# Side-chain preferences at the interface of a minibinder and a DUF600 protein

The surface covered by the binder spans several strands of the target, the helices flanking them and a few loop residues, mixing nonpolar and charged side chains. The target is a DUF600 family protein from Periweissella cryptocerci, and the binder is a 75-residue miniprotein with two helices.

Target sequence: MLENELAPLYNELSNEVIITIPKDWTEVHYLGEVESQEKSTASIFYFKEKNGNNNFIRSNDIPDIYNVSEAEYDKHIDNMDTIIVKMYREFIDNKQAPWDQIKMSLTPDGKFNVDFIYGALQNMETRLMNL

Starting binder sequence: MSEEELERRKRIAKILLILIEIYVELKKNVIKEYKKLIKKANGEEKIKIYRIYKYALADLLEFKVWLQEQTDEIT

This is the structural model for those sequences.
Amino acid sequence: MLENELAPLYNELSNEVIITIPKDWTEVHYLGEVESQEKSTASIFYFKEKNGNNNFIRSNDIPDIYNVSEAEYDKHIDNMDTIIVKMYREFIDNKQAPWDQIKMSLTPDGKFNVDFIYGALQNMETRLMNL
Amino acid sequence: MSEEELERRKRIAKILLILIEIYVELKKNVIKEYKKLIKKANGEEKIKIYRIYKYALADLLEFKVWLQEQTDEIT
């Protein structure tokens, strides 16, 4: 059952995102994409520091802001990529329509929300033509 | 809204869609070139190009998501 295979992967992804953030935080928003034609995977996330201002920090700025090793950050991002590729393959293995993008939101209490986005570019074309 | 105003908005939307598709394709081509450069590079140069490549992929993803959110707000 697809949900049984996805549950551990949700936990792996959220844990990988959390360990990448070197400060206490109040919310996290992760974006991922699996582009099957180009065989490429992208990961990035945004978070708000606890006791910081109300601005999101882009994850690619973590090495500069917190003086964290670029190599360590890159490894965390590569791990996130590997996890979402596994999720993508689980959809295929369970004969479900594959998605293009994944969004995950996290709060410090351990609650998360996951959304899978299908045909993101095609849906945008349709919406623009119907304006 | 008048019929003339609606038709003008549809034409503008089609032009914007074409420009967006061109921009996305150009970004994809740039990313492909970095991928080729990674295959030729060694050592520290390869690591630097790989990072630029991954940042470019993230930039393109952010643009796609931002654009989708803008169109969702309109609809």
């Amino acid at each position: 059952m697809l949900e049984n295979e996805l549950a551990p992967l949700y936990n792996e992804l959220s844990n990988e995102v959390i360990i990448t953030i070197p400060k206490d935080w109040t919310e996290v928003h992760y974006l991922g994409e699996v582009e099957s034609q180009e065989k490429s995977t992208a990961s990035i996330f945004y978070f708000k520091e606890k006791n910081g201002n109300n601005n999101f920090i882009r994850s690619n700025d973590i090495p500069d802001i917190y003086n964290v090793s670029e190599a360590e950050y890159d490894k965390h991002i590569d791990n996130m990529d590997t996890i979402i590729v596994k999720m993508y393959r689980e959809f295929i293995d369970n004969k479900q329509a594959p998605w293009d993008q994944i969004k995950m939101s996290l709060t410090p209490d351990g609650k998360f929300n996951v959304d899978f986005i299908y045909g993101a570019l095609q849906n945008m074309e349709t919406r623009l033509m119907n304006l | 809204m008048s019929e003339e105003e609606l038709e003008r908005r549809k034409r503008i939307a089609k032009i914007l869609l074409i420009l967006i598709e061109i921009y996305v394709e150009l970004k994809k081509n740039v990313i492909k070139e970095y991928k080729k450069l990674i295959k030729k590079a060694n050592g520290e140069e390869k690591i630097k190009i790989y990072r630029i490549y991954k940042y470019a992929l993230a930039d393109l993803l952010e643009f796609k998501v931002w654009l989708q959110e803008q169109t969702d707000e309109i609809t």

All structures and binding outcomes here are computed rather than measured. Each variant is built on and compared with the current lead, which is initially the starting binder.

## The central strands and their flanking helices

L61F is predicted to be strongly unfavorable for binding. The binder's Leu61, in helix 2, rests against target Leu31, Gly32, Glu33, Ala42 and Gln101. Phenylalanine keeps these neighbors and reaches Ile44, but binder Ala58 loses that same residue and binder Glu69 loses its salt bridge to target Lys103. The ring is probably too bulky for this site.

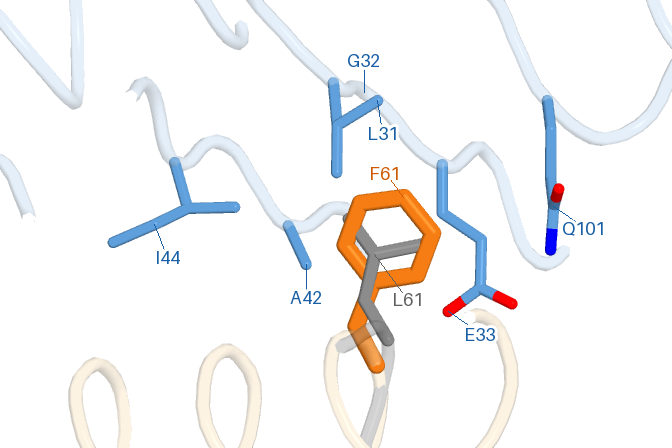
L61F beside target Leu31, Gly32, Glu33, Ala42, Ile44 and Gln101, with the old side chain in gray, the new one in orange and target residues in blue. These views use one predicted model apiece and draw its polar contacts as dashes; the text goes by what most predictions agree on, which may be fewer bonds.

The E21K+L67F variant may well bind about as tightly as the current lead, according to the prediction. In helix 1, lysine removes a like-charge encounter with target Glu125 and lies against Leu128. In helix 2, Phe67 retains target Met124 and adds Leu128. These apparently sensible changes bring no net gain, and the lead is unchanged.

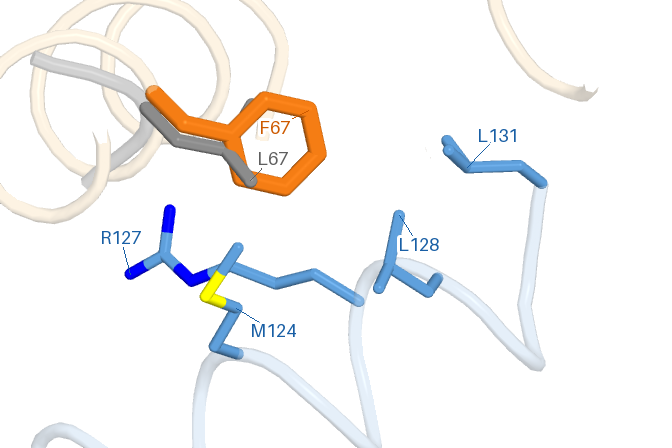
L67F with target Met124, Arg127, Leu128 and Leu131.

In modelled binding, Y50R+R51Y underperforms the current lead. Binder Arg50 replaces tyrosine's hydrogen bond and packing with a salt bridge to target Asp78. Tyr51 contacts target Asn60, Pro63, Glu70 and Tyr73, but gives up arginine's salt bridges to Glu70 and Asp74. Binder Lys54 also leaves target Thr41 and Asp81. Losing charge pairs on this acidic helix may outweigh the added packing.

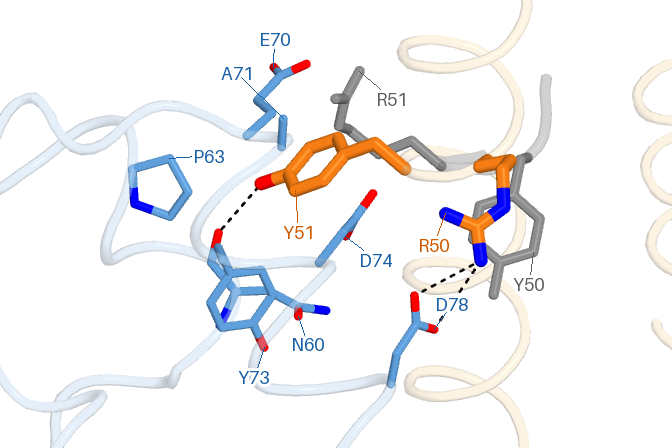
Y50R+R51Y with target Asn60, Pro63, Glu70, Tyr73, Asp74 and Asp78.

The model suggests that L17F+L57A leaves the interface about as strong as before. Binder residue 17 moves from target Leu128 and Met129 to Met124 and Glu125, while binder Ala13 takes over the vacated pair. Ala57 loses leucine's contact with target Ser40 and only grazes Thr41 and Ala42, so a large side chain seems dispensable there. Neither mutation is retained.

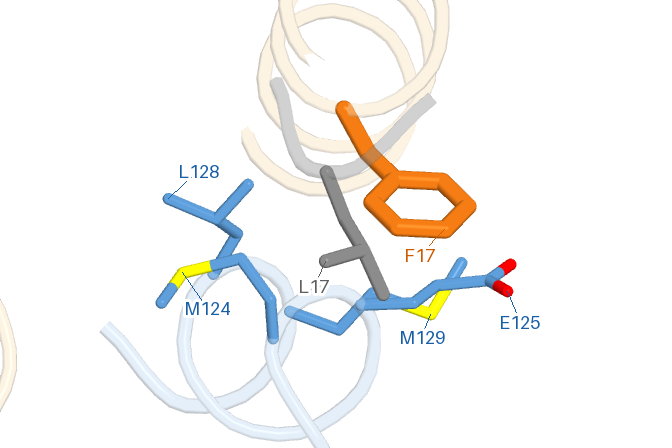
L17F with target Met124, Glu125, Leu128 and Met129.

Variant R51P is predicted to lower affinity. Proline still touches target Glu70 but cannot form the salt bridges to Glu70 and Asp74, and it may also strain helix 2. Both replacements of binder Arg51 remove its charge and accompany a decline, which suggests that the charge is useful.

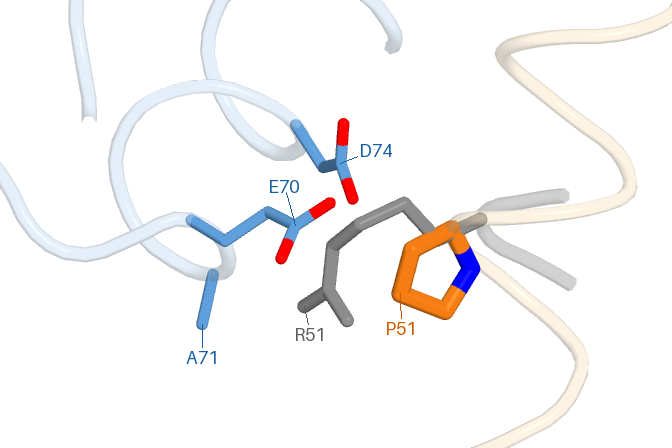
R51P with target Glu70, Ala71 and Asp74.

## The outer contacts and the strand surface

D72W is computed to be neutral for binding. Near the end of helix 2, binder Asp72 forms a salt bridge with target Arg127, whereas tryptophan finds no lasting partner. This peripheral charge pair appears to contribute little, and the lead stands.

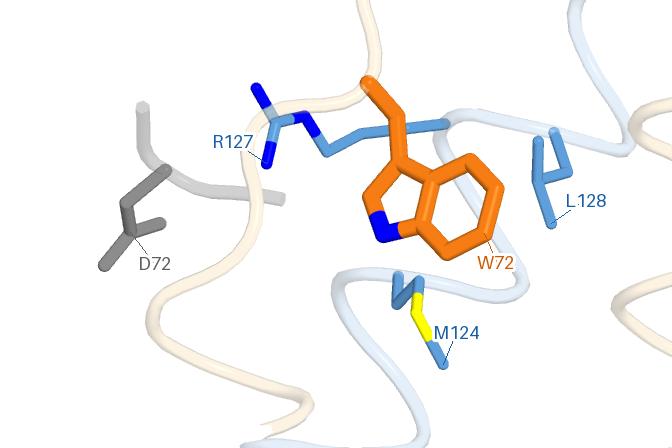
D72W with target Met124, Arg127 and Leu128, the old binder laid onto the new pose.

L61K+T75D is expected to bind far less tightly than the current lead. The binder originally sets Leu61 against the target's strands and its terminal Thr75 against target Arg127, but the variant cannot be placed reliably, so its contacts are unknown. Burying a charge at the leucine site is a plausible cause, although the two mutations are not separated.

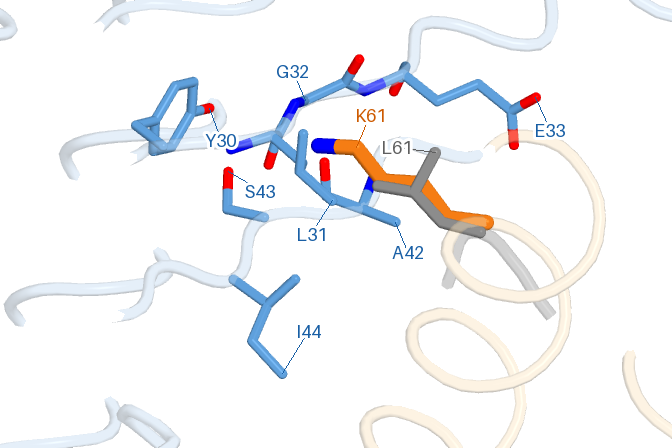
L61K near target Leu31, Gly32, Glu33, Ala42 and Ile44, the variant laid onto the earlier design's pose.

The predicted binding of K32E parallels that of the current lead. Reversing this helix 1 charge removes a salt bridge to Glu38 in a target loop, and binder Lys35 loses its hydrogen bond to the Glu38 backbone. A new salt bridge between binder Lys64 and target Glu35 may compensate. The mutation is not kept.

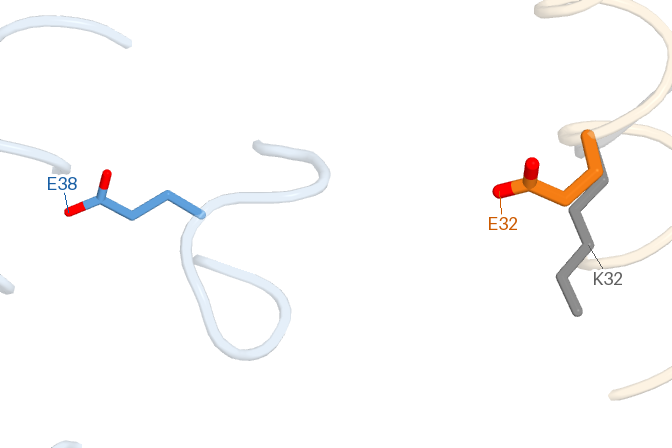
K32E beside target Glu38.

In the model, A13F+K14M leaves the strength of the interface essentially unchanged. Binder Ala13 has no steady partner, and phenylalanine merely brushes target Leu131. Met14 lies against target Met129 much as lysine does. Extra hydrophobicity here seems to find little new surface to cover, and the starting binder remains the lead.

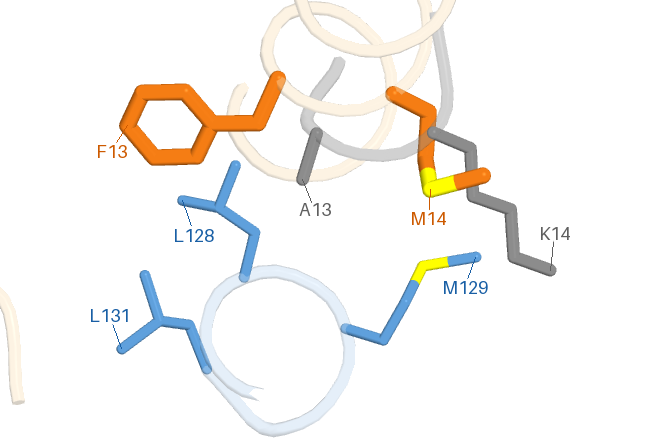
A13F+K14M with target Leu128, Met129 and Leu131.

## Along the binder's second helix

Variant K64I+I74V is predicted to enhance affinity and becomes the current lead. Binder residue 64 gives up its salt bridge to target Glu33 and only lightly touches Gln101, while Val74 loses isoleucine's contact with target Leu131. Helix 1 readjusts, with Ala13, Lys14 and Leu17 meeting target Leu131, Leu128 and Arg127, respectively, and binder Glu21 no longer crowds target Glu125. The mutated residues' own contacts do not explain the gain, and neither can be credited alone.

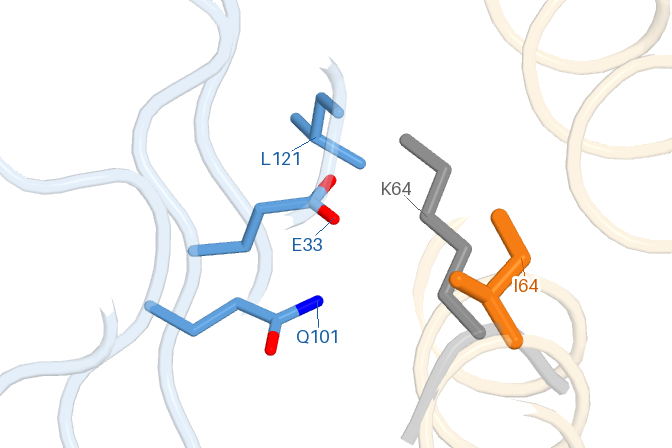
K64I with target Glu33, Gln101 and Leu121.

L57K is computed to be highly unfavorable for binding. In the new lead, binder Leu57 only skims target Ser40, Thr41 and Ala42. Lysine hydrogen bonds to Ser40 and the Thr41 backbone, but the pose shifts and helix 1 loses its newly acquired contacts. Since alanine was tolerated in an earlier pair, the difficulty is probably accommodating a long, charged side chain.

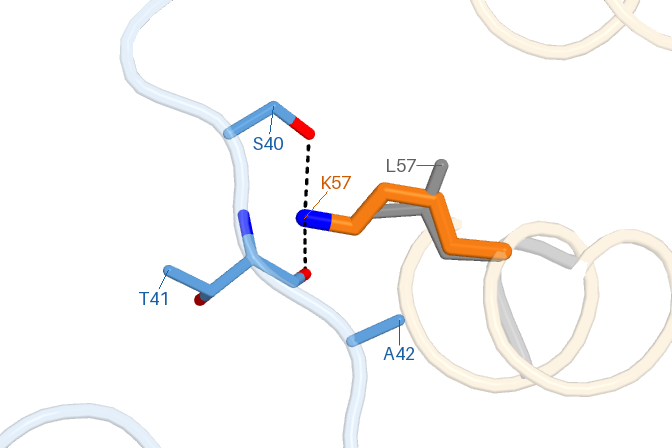
L57K with target Ser40, Thr41 and Ala42.

By prediction, Y55R may well bind more tightly than the current lead, and it is carried forward. Binder Tyr55 lies against target Asn60 and hydrogen bonds to its backbone. Arginine gives up that bond but keeps the packing, reaches Tyr73 and forms salt bridges with Glu70 and Asp74. Further positive charge evidently suits this acidic patch. Helix 1 also resettles against target Leu128 and Met129.

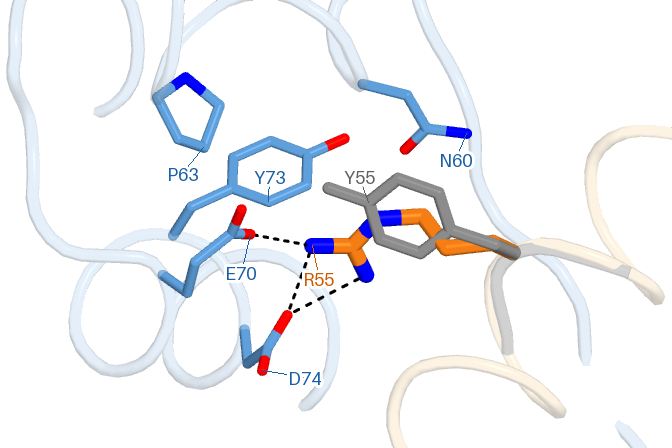
Y55R with target Asn60, Pro63, Glu70, Tyr73 and Asp74.

The modelled binding of K54H+V65M falls far below that of the current lead. Binder Lys54 hydrogen bonds to the side chain and backbone of target Thr41 and pairs with Asp81, whereas the shorter, mostly neutral histidine scarcely reaches either. Met65 extends valine's contact with target Leu31 to Gln101 and Lys103. The lost lysine interactions are a likely cause, though crowding by methionine cannot be excluded.

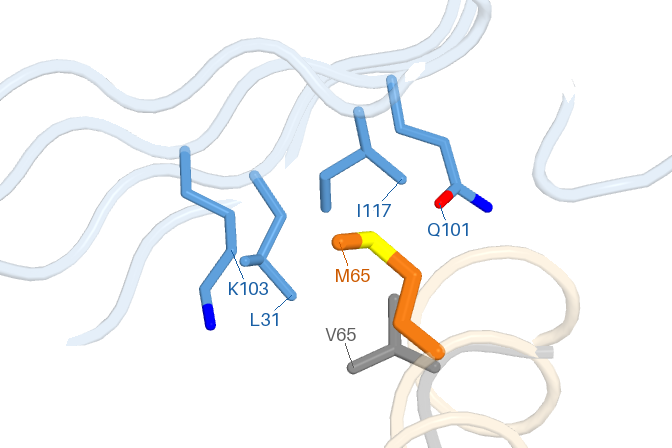
V65M with target Leu31, Gln101, Lys103 and Ile117.

## Contacts across both binder helices

The model indicates that Y23E greatly weakens the interface. In the current lead, Tyr23 of helix 1 hydrogen bonds to target Glu33. Glutamate makes no persistent contact, and binder Ala13 and Leu16 lose target Leu128 while binder Ile20 loses Leu121. Removing the ring and adding negative charge near an acidic strand may together unsettle the helix.

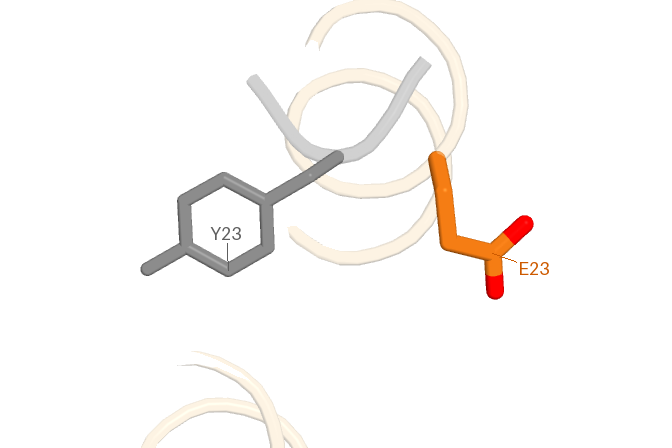
Y23E, with the old binder laid onto the new pose and no target residue close enough to be drawn.

Variant K10R+Y50R is predicted to preserve affinity and does not replace the lead. Binder Arg10 keeps lysine's contact with target Leu131 and adds a hydrogen bond to its backbone. Arg50 again trades tyrosine's interactions with target Asp78 for a salt bridge. Its tolerance here suggests that R51Y was the more costly part of Y50R+R51Y, although the background differs.

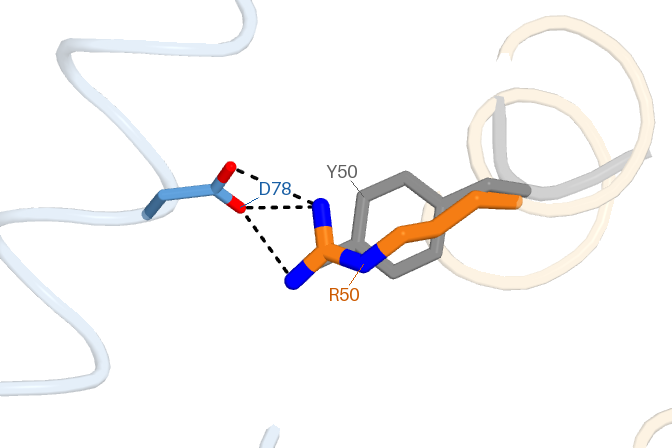
Y50R beside target Asp78.

K54L+R55Y is expected to be very unfavorable for binding. The pair removes the binder charges that engage target Asp81, Glu70 and Asp74, together with the hydrogen bonds to Thr41, and no dependable pose emerges. Tyr55 was compatible with a defined pose in earlier leads, so the loss of Lys54 probably contributes, in agreement with the histidine variant.

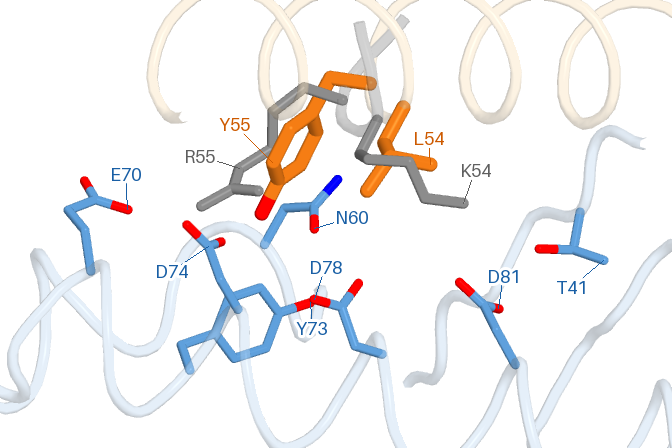
K54L+R55Y near target Thr41, Asn60, Glu70, Asp74 and Asp81, the variant laid onto the earlier design's pose.

I31L+E62K may well match the current lead in predicted binding, and is not adopted. Binder residue 31 contacts target Glu38 in either form. Binder Glu62 touches target Ile44, hydrogen bonds to Tyr46 and pairs with Arg58, whereas lysine retains only packing on Tyr46. The contacts do not explain why this loss is tolerated. Binder Tyr23 also loses its hydrogen bond to target Glu33, so that bond alone is unlikely to account for the Y23E result.

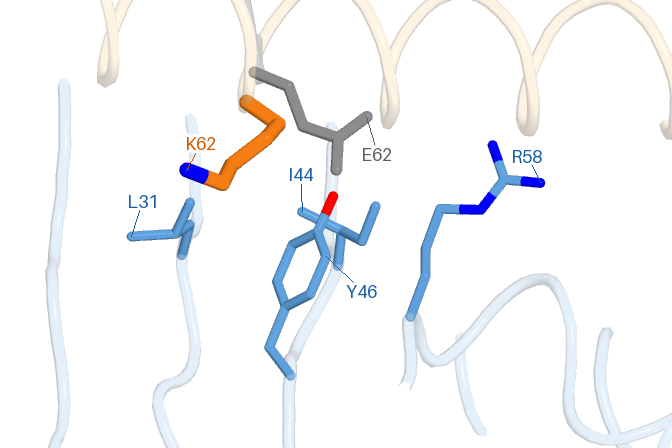
E62K with target Leu31, Ile44, Tyr46 and Arg58.

In computed binding, L6E+A58L underperforms the current lead. Binder Leu6 has only a glancing contact with target Leu131, and glutamate has no stable one. At binder position 58, alanine sits against target Ile44, while leucine meets Ser43 and Ile77 instead. Binder Arg51 and Arg55 both lose interactions with target Glu70, suggesting that the added bulk displaces helix 2, though L6E may contribute.

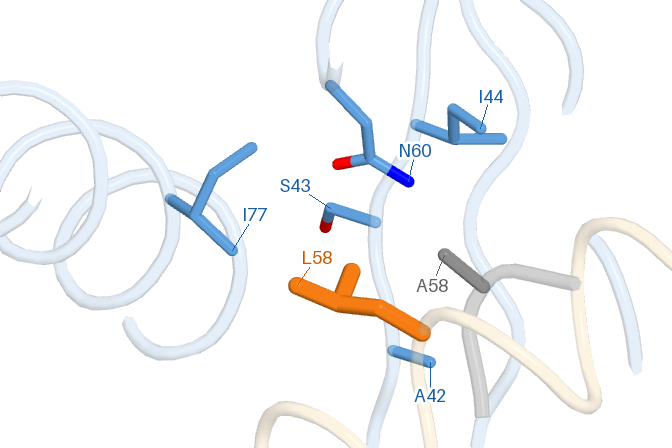
A58L with target Ala42, Ser43, Ile44, Asn60 and Ile77.

## What the target asks of a binder

The best design overall carries Y55R+K64I+I74V. Its modelled interface is confident, with Ile64 now resting on target Met124, and its predicted binding is far better than that of the starting binder.

Final binder sequence: MSEEELERRKRIAKILLILIEIYVELKKNVIKEYKKLIKKANGEEKIKIYRIYKRALADLLEFIVWLQEQTDEVT

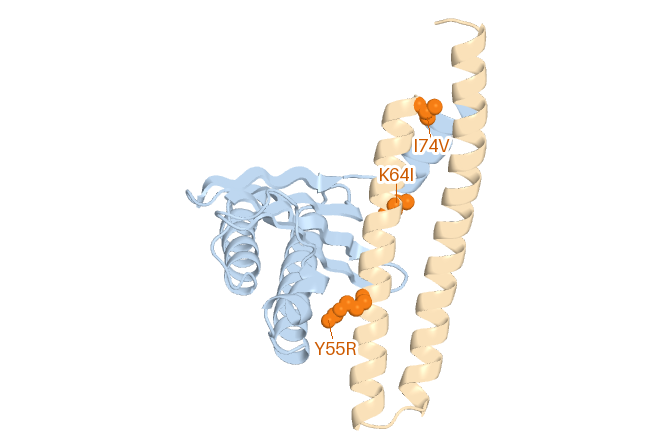
The whole final complex, with the target in pale blue, the binder in pale orange and the side chains that differ from the start as orange spheres.

The predictions favor long, basic side chains facing the target's acidic helix: binder Arg51 and Arg55 against Glu70 and Asp74, and Lys54 between Asp81 and Thr41. The support for both arginines includes single mutations, while that for Lys54 comes only from pairs. Against the target's strands, they favor a close, nonpolar fit, with leucine at binder position 61 and probably alanine at 58.

On helix 1, the predictions favor keeping Tyr23 near target Glu33, along with the nonpolar face of Ala13, Leu16, Leu17 and Ile20 that covers target Leu121, Met124, Leu128 and Met129. Ile64 and Val74 are favored as a pair. The salt bridges made by binder positions 32, 62 and 72 appear replaceable, and position 50 seems to accept tyrosine or arginine.

The changes to avoid, by these predictions, are an aromatic ring and probably a charge at binder position 61, lysine at 57, glutamate at 23, and loss of the positive charges at 51, 54 and 55. Added contacts seem of little value when they disturb the seating of either helix.